Engineer: The target is a glutaredoxin domain-containing protein from Candidatus Omnitrophica bacterium 4484_70.2: MTNLKKDIYLKLMEEIILFSGEGCPACDEVKKHLKNPSRIKIVDVTKDEDYARLAFENDILAIPTVAIKTSDGIKKCELKFEGNTVKAKCGNKEIIL

The starting antibody Fv, numbered sequentially along each chain, is: VH: EVQLVESGGGLVKPGGSLRLSCAASGFTFGNYAYSWVRQTPEKRLEWVATIWIGGSITYFPDSVQGRFTISRDNAKNSLYLQMNSLRAEDTAVYYCARLYDSNSDEEGFSWGQGTTVTVSS VL: DIVMTQTPLSLSVTPGQPASISCKSSQSLLKSDGDNRLNWYLQKPGQSPQLLIYLASKRASGVPDRFSGSGSGTDFTLKISRVEAEDVGVYYCLQSYNLLRTFGGGTKVEIK

Predicted starting complex, target first:
């Protein structure tokens, strides 16, 4: 991988984050239906101050919320349940969680 | 169905204290951030406190910083504003408001009916 | 603080005529997701404020289509295509760009 291609790749890397917390039945329902939990960073906003601050600074005002973090910022996604599958619609993309 | 009901307002002398309460129903209280907003007699709207979902992150404008504190009790579905060292300029109708994520939330900003605080000699 | 400047301070409008309210911010309200963090509220006499427009241009549920919002960056406009008697009250813009949210000073709309 050339240095230019590596720089473009790193800029486009996506981290999928589920902002959640204890005492949140809707959060528990999302977690229960995850197909790919190892690919999702699950954050407890009541306990992890660094991620809580990140969510707060990026207008995440409710849980559960799924977002994609890249070098360019945070993009909030719309959660959808289709049967036993939970999906995130992030702009024009859909991701099976 | 979303309901927010403010209480605890009243008449108080300068330098006094009041504690406002906001009782929530019709939704899962613990899942949201909340604010207190006040409306002065001149009809200006001022944001005076925000508490985030986890409760550890709070925010205040300079006009009330150090005098007001905001807290939440998720078990009681309640939001609180402790107001100390009150001044005449704190006279207002105080509203509690549930915040929402505007990208994916079609619900409007939910406000209660307000509770009146009068600070006067 | 982000300063929100609202003009005019008041409007007296003949029923059925259009109205236009300006809101200017001291810095851009456009976030990296492409949306402007600017809301419009109406407070009718004796009521609490109610949301009309969010993200600068999207109508809240139940808001008639005679209300429209436009603008980007620092300059925003609320338009009422035909003012009705039920539209009287004070209109406020609000920035939600940062957590220290600030309101415009309000525009009172009356029927003449």

Where does it sit?

Analyst: Heavy-chain CDR-H1 runs along the target's L61–I63 loop, while CDR-H2 covers target V45 and the helix bearing A52, R53 and F56. CDR-H3 reaches target L61 and K76, and the light chain meets target F56 and D59. All structures and binding outcomes here are model predictions, not measurements. Each mutant is compared with the template, the best design so far.

Engineer: Heavy-chain N31 in CDR-H1 touches target I63 and shares a backbone hydrogen bond with it. Where does N31S stand against the template?

Analyst: About level in predicted binding, so the template stays. Serine keeps that contact and adds a hydrogen bond to the target I63 backbone. The shared backbone bond probably matters most, and either side chain allows it.

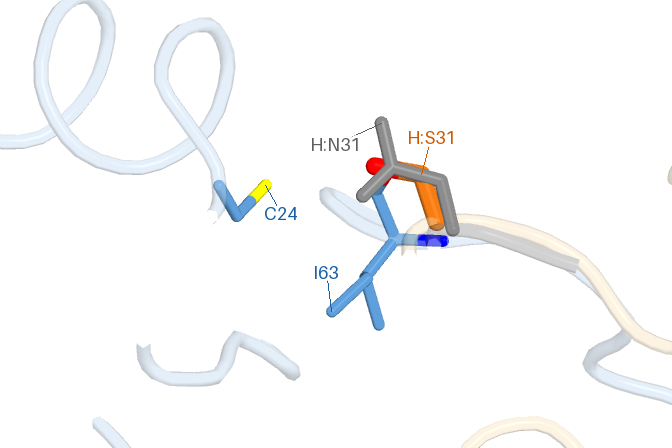
Heavy-chain N31S beside target C24 and I63, with the old side chain gray, the new one orange and target residues blue. Only one of the repeated predictions is pictured each time, with dashes for its possible hydrogen bonds; the text counts only contacts that most of the models share.

Engineer: Light-chain L99 in CDR-L3 rests against target F56. Is the binder improved by L99K?

Analyst: It appears so, by a large predicted margin, and this becomes the template. Lysine still touches target F56, hydrogen-bonds to its backbone and forms a salt bridge with target D59, which light-chain K31 releases. Its long stem and charged tip likely suit an aromatic ring bordered by acid.

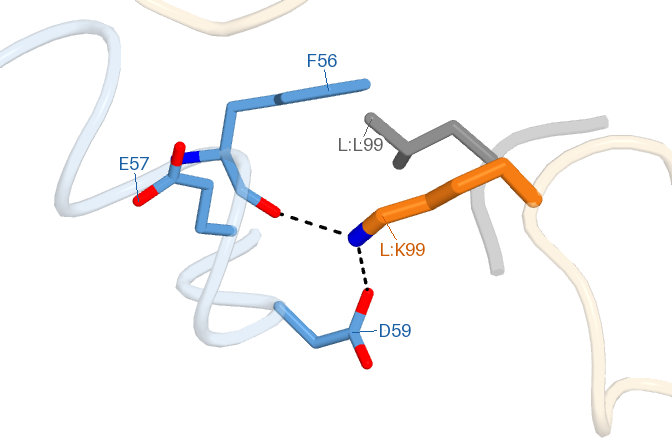
Light-chain L99K with target F56, E57 and D59.

Engineer: Heavy-chain I53 in CDR-H2 nestles against target V45 and I60 through I63. Does I53F improve recognition?

Analyst: No, predicted recognition worsens. Phenylalanine reaches the same residues, but heavy-chain W52 loses target D59 and I60, and heavy-chain E106 loses target K76. The ring may be too bulky to fit without disturbing its neighbours.

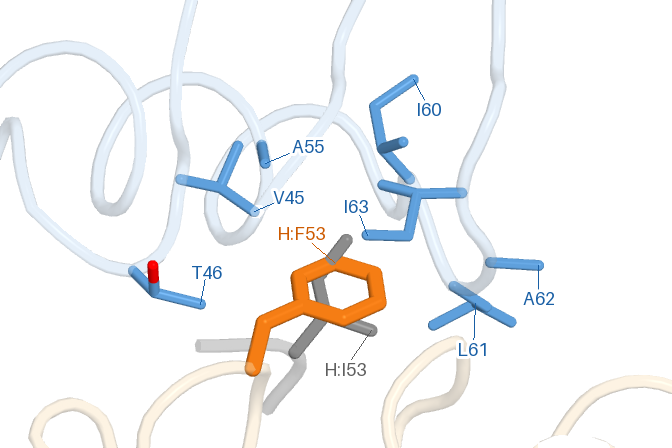
Heavy-chain I53F among target V45 and I60 through I63.

Engineer: Light-chain K99 engages target F56 and D59. After K99W, does binding go down?

Analyst: Yes, the prediction drops sharply. The pose shifts, and tryptophan keeps the target F56 contact without the hydrogen bond or salt bridge. A larger nonpolar surface apparently cannot replace the charged tip.

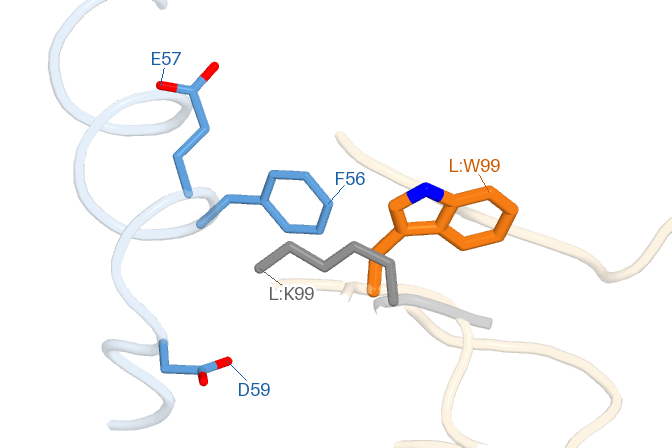
Light-chain K99W with target F56, E57 and D59.

Engineer: Heavy-chain L99 in CDR-H3 touches target L61. Is L99Y worse than the template?

Analyst: Yes, it is predicted to be worse. Tyrosine still meets target L61, but the binder moves, losing contacts with target R53, A62 and K76. The larger side chain probably needs more room than this spot offers.

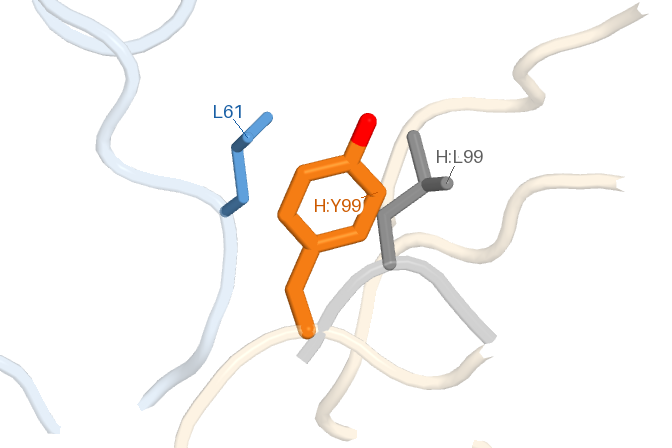
Heavy-chain L99Y beside target L61.

Engineer: Heavy-chain E106 in CDR-H3 forms a salt bridge with target K76. Where does E106D stand?

Analyst: Behind the template in the predictions. Aspartate has the same charge but makes no lasting contact, plausibly because it is shorter. Heavy-chain D101 takes over target K76, while heavy-chain Y100 leaves target A62.

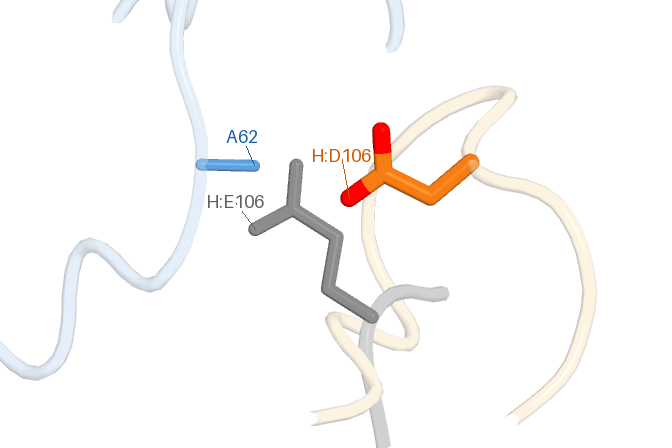
Heavy-chain E106D and target A62, with the old binder laid onto the new pose.

Engineer: Heavy-chain Y32 in CDR-H1 touches target A62, and light-chain K99 holds target F56 and D59. Do Y32H and K99L together improve the binder?

Analyst: It appears not; predicted binding worsens greatly. Histidine keeps target A62, while leucine keeps target F56 but loses the polar bonds. The earlier leucine–lysine comparison makes K99L the likely cause, leaving histidine's own effect unknown.

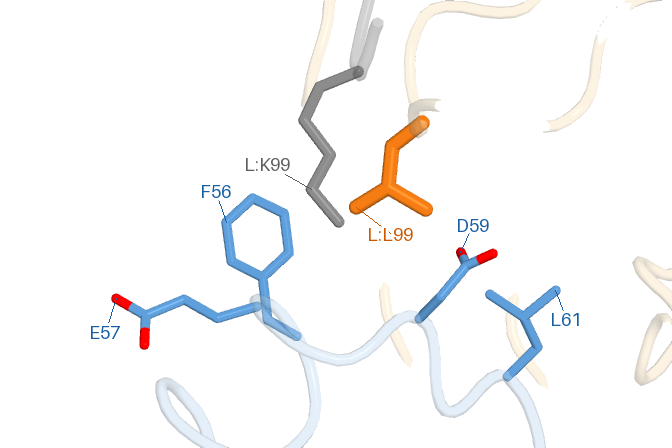
Light-chain K99L with target F56, E57, D59 and L61.

Engineer: Heavy-chain N31 touches target C24 and I63. Heavy-chain W52 in CDR-H2 spans target F56 and D59 through L61, hydrogen-bonding to the I60 backbone. Does N31S with W52A improve recognition?

Analyst: Yes, predicted recognition improves, and both mutations enter the template. Serine keeps target I63, and alanine touches only target F56. The pose shifts: heavy-chain T50 reaches target F56, heavy-chain A33 meets target L61, and heavy-chain D101 replaces E106 at target K76. Since N31S alone was neutral earlier, removing the bulky ring probably lets the binder settle better.

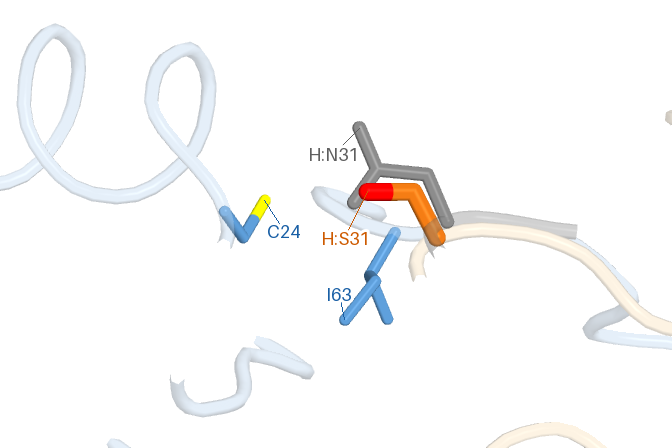
Heavy-chain N31S with target C24 and I63.

Engineer: Heavy-chain I53 now touches target V45 and L61 through I63, and light-chain K99 touches target F56 and E57. After I53F with K99L, does binding go down?

Analyst: Yes, steeply in the predictions. Phenylalanine retains isoleucine's partners, while leucine keeps only target F56. Both residues fared worse before, so poor fit and lost charge may each contribute.

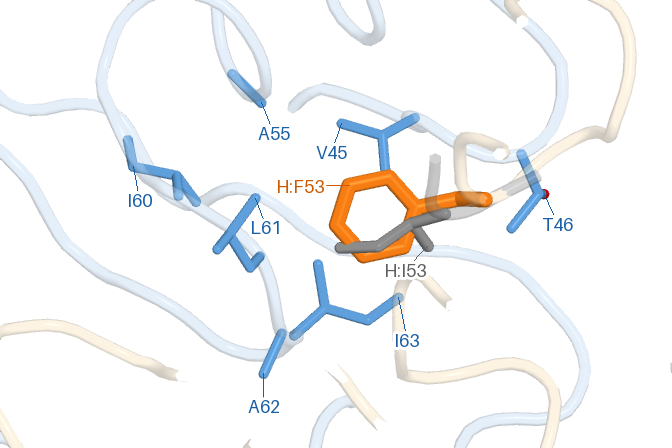
Heavy-chain I53F among target V45 and L61 through I63.

Engineer: In heavy-chain CDR-H2, A52 touches target F56, and G54 only grazes target V45 and T46. Is A52Q with G54L worse than the template?

Analyst: No, it is predicted to be about equivalent, and the template stays. Glutamine keeps target F56 and hydrogen-bonds to the target I60 backbone, while leucine reaches target E49 and A52. These contacts do not explain the lack of gain; the mutations could be neutral or offset each other.

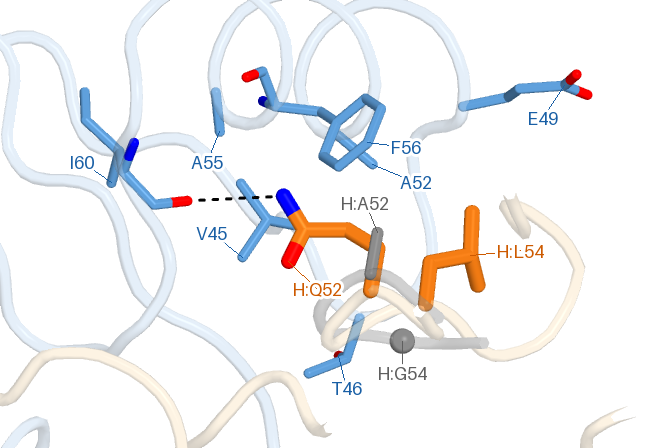
Heavy-chain G54L and A52Q near target E49, A52, F56 and I60.

Engineer: Heavy-chain I53 lies against target V45 and L61 through I63, while light-chain S32 in CDR-L1 has no stable contact. Where does I53G with S32F stand?

Analyst: Behind the template, as modelled. Glycine merely brushes the target, phenylalanine reaches target D72 through I74, and light-chain K99 leaves target F56. Emptying the hydrophobic niche is a plausible cost, though neither mutation is isolated.

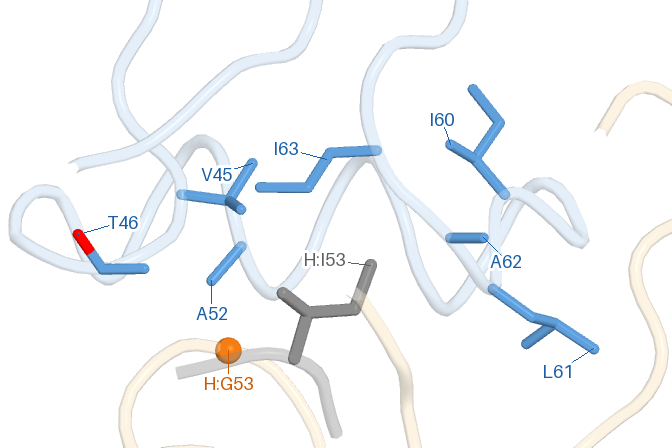
Heavy-chain I53G near target V45, T46, A52 and L61 through I63.

Engineer: Heavy-chain I57 in CDR-H2 covers target A52, R53 and F56. Is the binder improved by I57G?

Analyst: It appears not; predicted binding worsens. Glycine loses hold of that helix, and new CDR-H3 hydrogen bonds to target T65 and K76 do not compensate. The helix face seems to need a nonpolar cover.

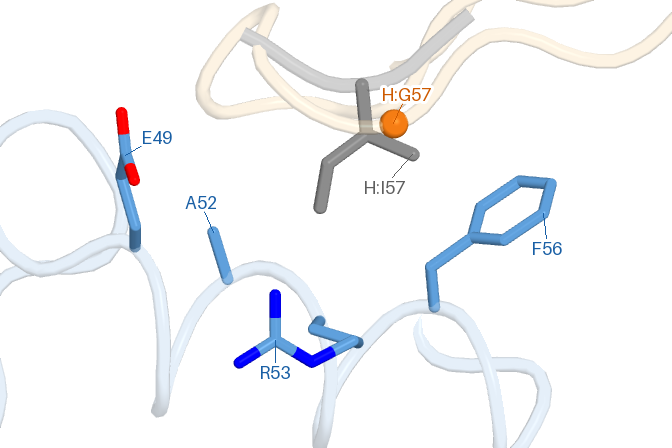
Heavy-chain I57G facing target E49, A52, R53 and F56.

Engineer: Heavy-chain G54 skims target V45 and T46. Does G54L alone improve recognition?

Analyst: Yes, predicted recognition improves, making this the template. Leucine lies against target T46, E49 and A52, probably filling space that glycine leaves empty. This suggests A52Q cancelled the benefit earlier, consistent with heavy-chain position 52 favoring a small residue.

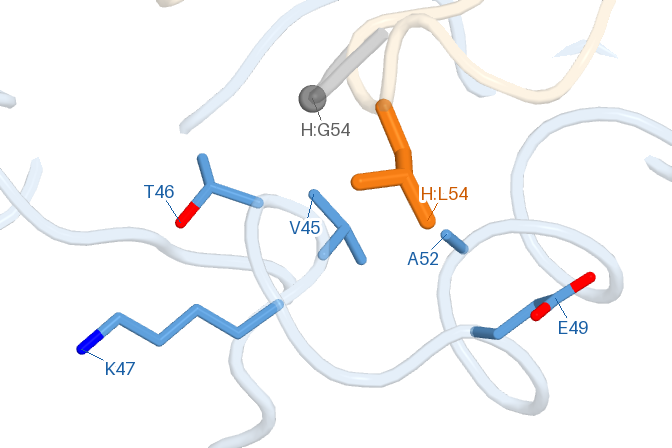
Heavy-chain G54L with target V45, T46, K47, E49 and A52.

Engineer: Light-chain R101 in CDR-L3 now forms a salt bridge with target D59. After R101P, does binding go down?

Analyst: No, the prediction stays about level, and the template is unchanged. Proline makes no lasting contact, and light-chain K99 also lets go of target D59, but light-chain K31 steps in. That acid can apparently switch between nearby positive partners.

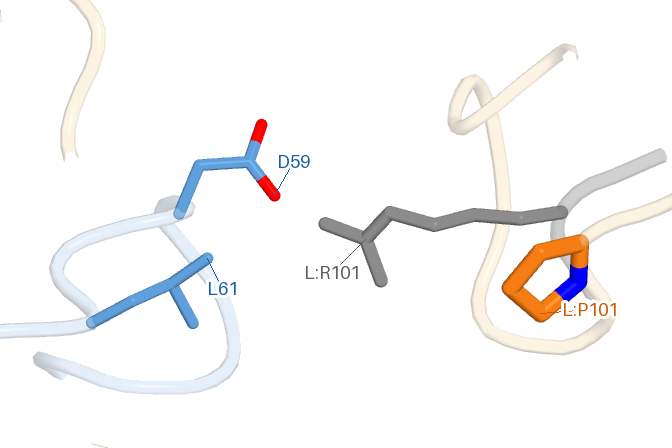
Light-chain R101P near target D59 and L61.

Engineer: Heavy-chain G30 in CDR-H1 has no stable contact, while heavy-chain I53 meets target V45 and L61 through I63. Is G30L with I53A worse than the template?

Analyst: Yes, it is predicted to be worse. Leucine gains target G23 and C24, but alanine retains only target V45. As with glycine at heavy-chain 53, underfilling is the likely cost, though G30L could contribute.

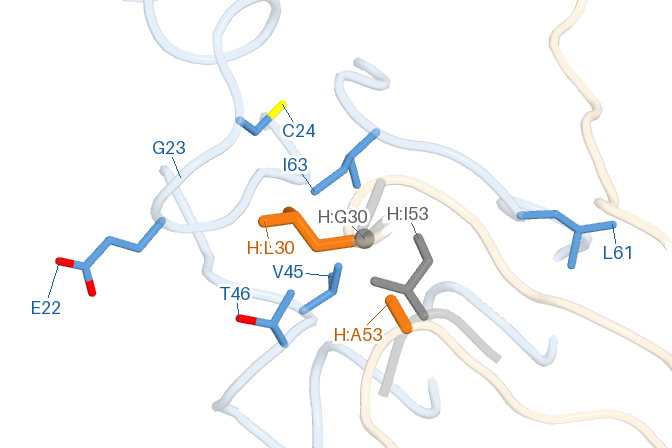
Heavy-chain I53A and G30L near target G23, C24, V45, L61 and I63.

Engineer: Heavy-chain S31 shares a backbone hydrogen bond with target I63. Heavy-chain A33 does likewise with target L61 and rests against it. Where does S31M with A33I stand?

Analyst: Behind the template in predicted binding. Both backbone bonds survive; methionine adds side-chain contact with target C24 and I63, and isoleucine reaches target F56. However, heavy-chain I53 loses target L61. The added bulk may crowd the loop, but either mutation could be responsible.

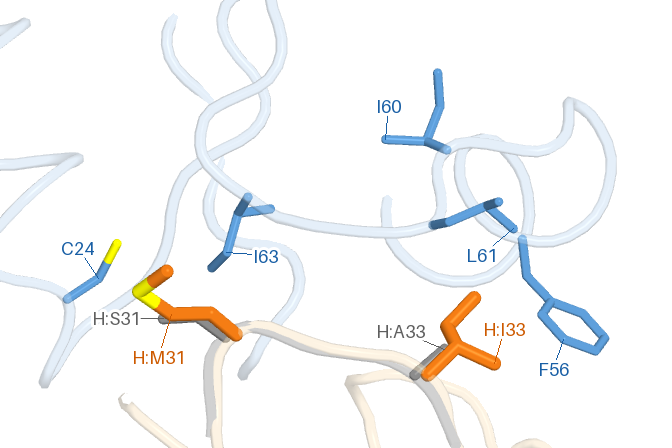
Heavy-chain S31M and A33I with target C24, F56, L61 and I63.

Engineer: Which design is best overall?

Analyst: The one carrying heavy-chain N31S, W52A and G54L with light-chain L99K. It is predicted to bind far better than the start, with a confidently modelled interface: VH: EVQLVESGGGLVKPGGSLRLSCAASGFTFGSYAYSWVRQTPEKRLEWVATIAILGSITYFPDSVQGRFTISRDNAKNSLYLQMNSLRAEDTAVYYCARLYDSNSDEEGFSWGQGTTVTVSS VL: DIVMTQTPLSLSVTPGQPASISCKSSQSLLKSDGDNRLNWYLQKPGQSPQLLIYLASKRASGVPDRFSGSGSGTDFTLKISRVEAEDVGVYYCLQSYNKLRTFGGGTKVEIK

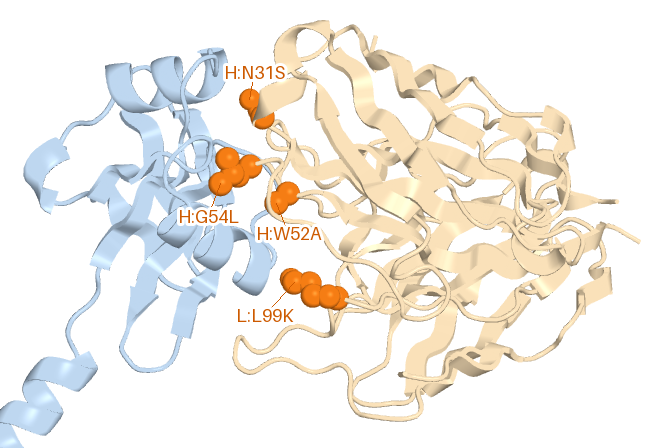
The final complex, with the target pale blue, the binder pale orange and side chains that differ from the start as orange spheres.

Engineer: What does this target want from a binder?

Analyst: The predictions most clearly favor lysine at light-chain 99, where target F56 borders E57 and D59; leucine and tryptophan fare much worse. Light-chain R101 seems replaceable when another positive residue can reach target D59.

On the heavy chain, they favor medium-sized aliphatic residues: isoleucine at 53 between target V45 and the L61–I63 loop, leucine at 54 and isoleucine at 57 against the helix, and leucine at 99 on target L61. Small residues appear to suit heavy-chain 52, and also 31 and 33, whose backbones pair with the target loop. Glutamate beats aspartate at heavy-chain 106 in an earlier pose, though its bridge to target K76 is absent from the final one.

The predictions argue against the aromatic replacements tried at heavy-chain 53 and 99, against shrinking heavy-chain 53 or 57, and against enlarging heavy-chain 31 and 33 together. They favor side chains that fit the available space, since extra contacts alone often bring no gain.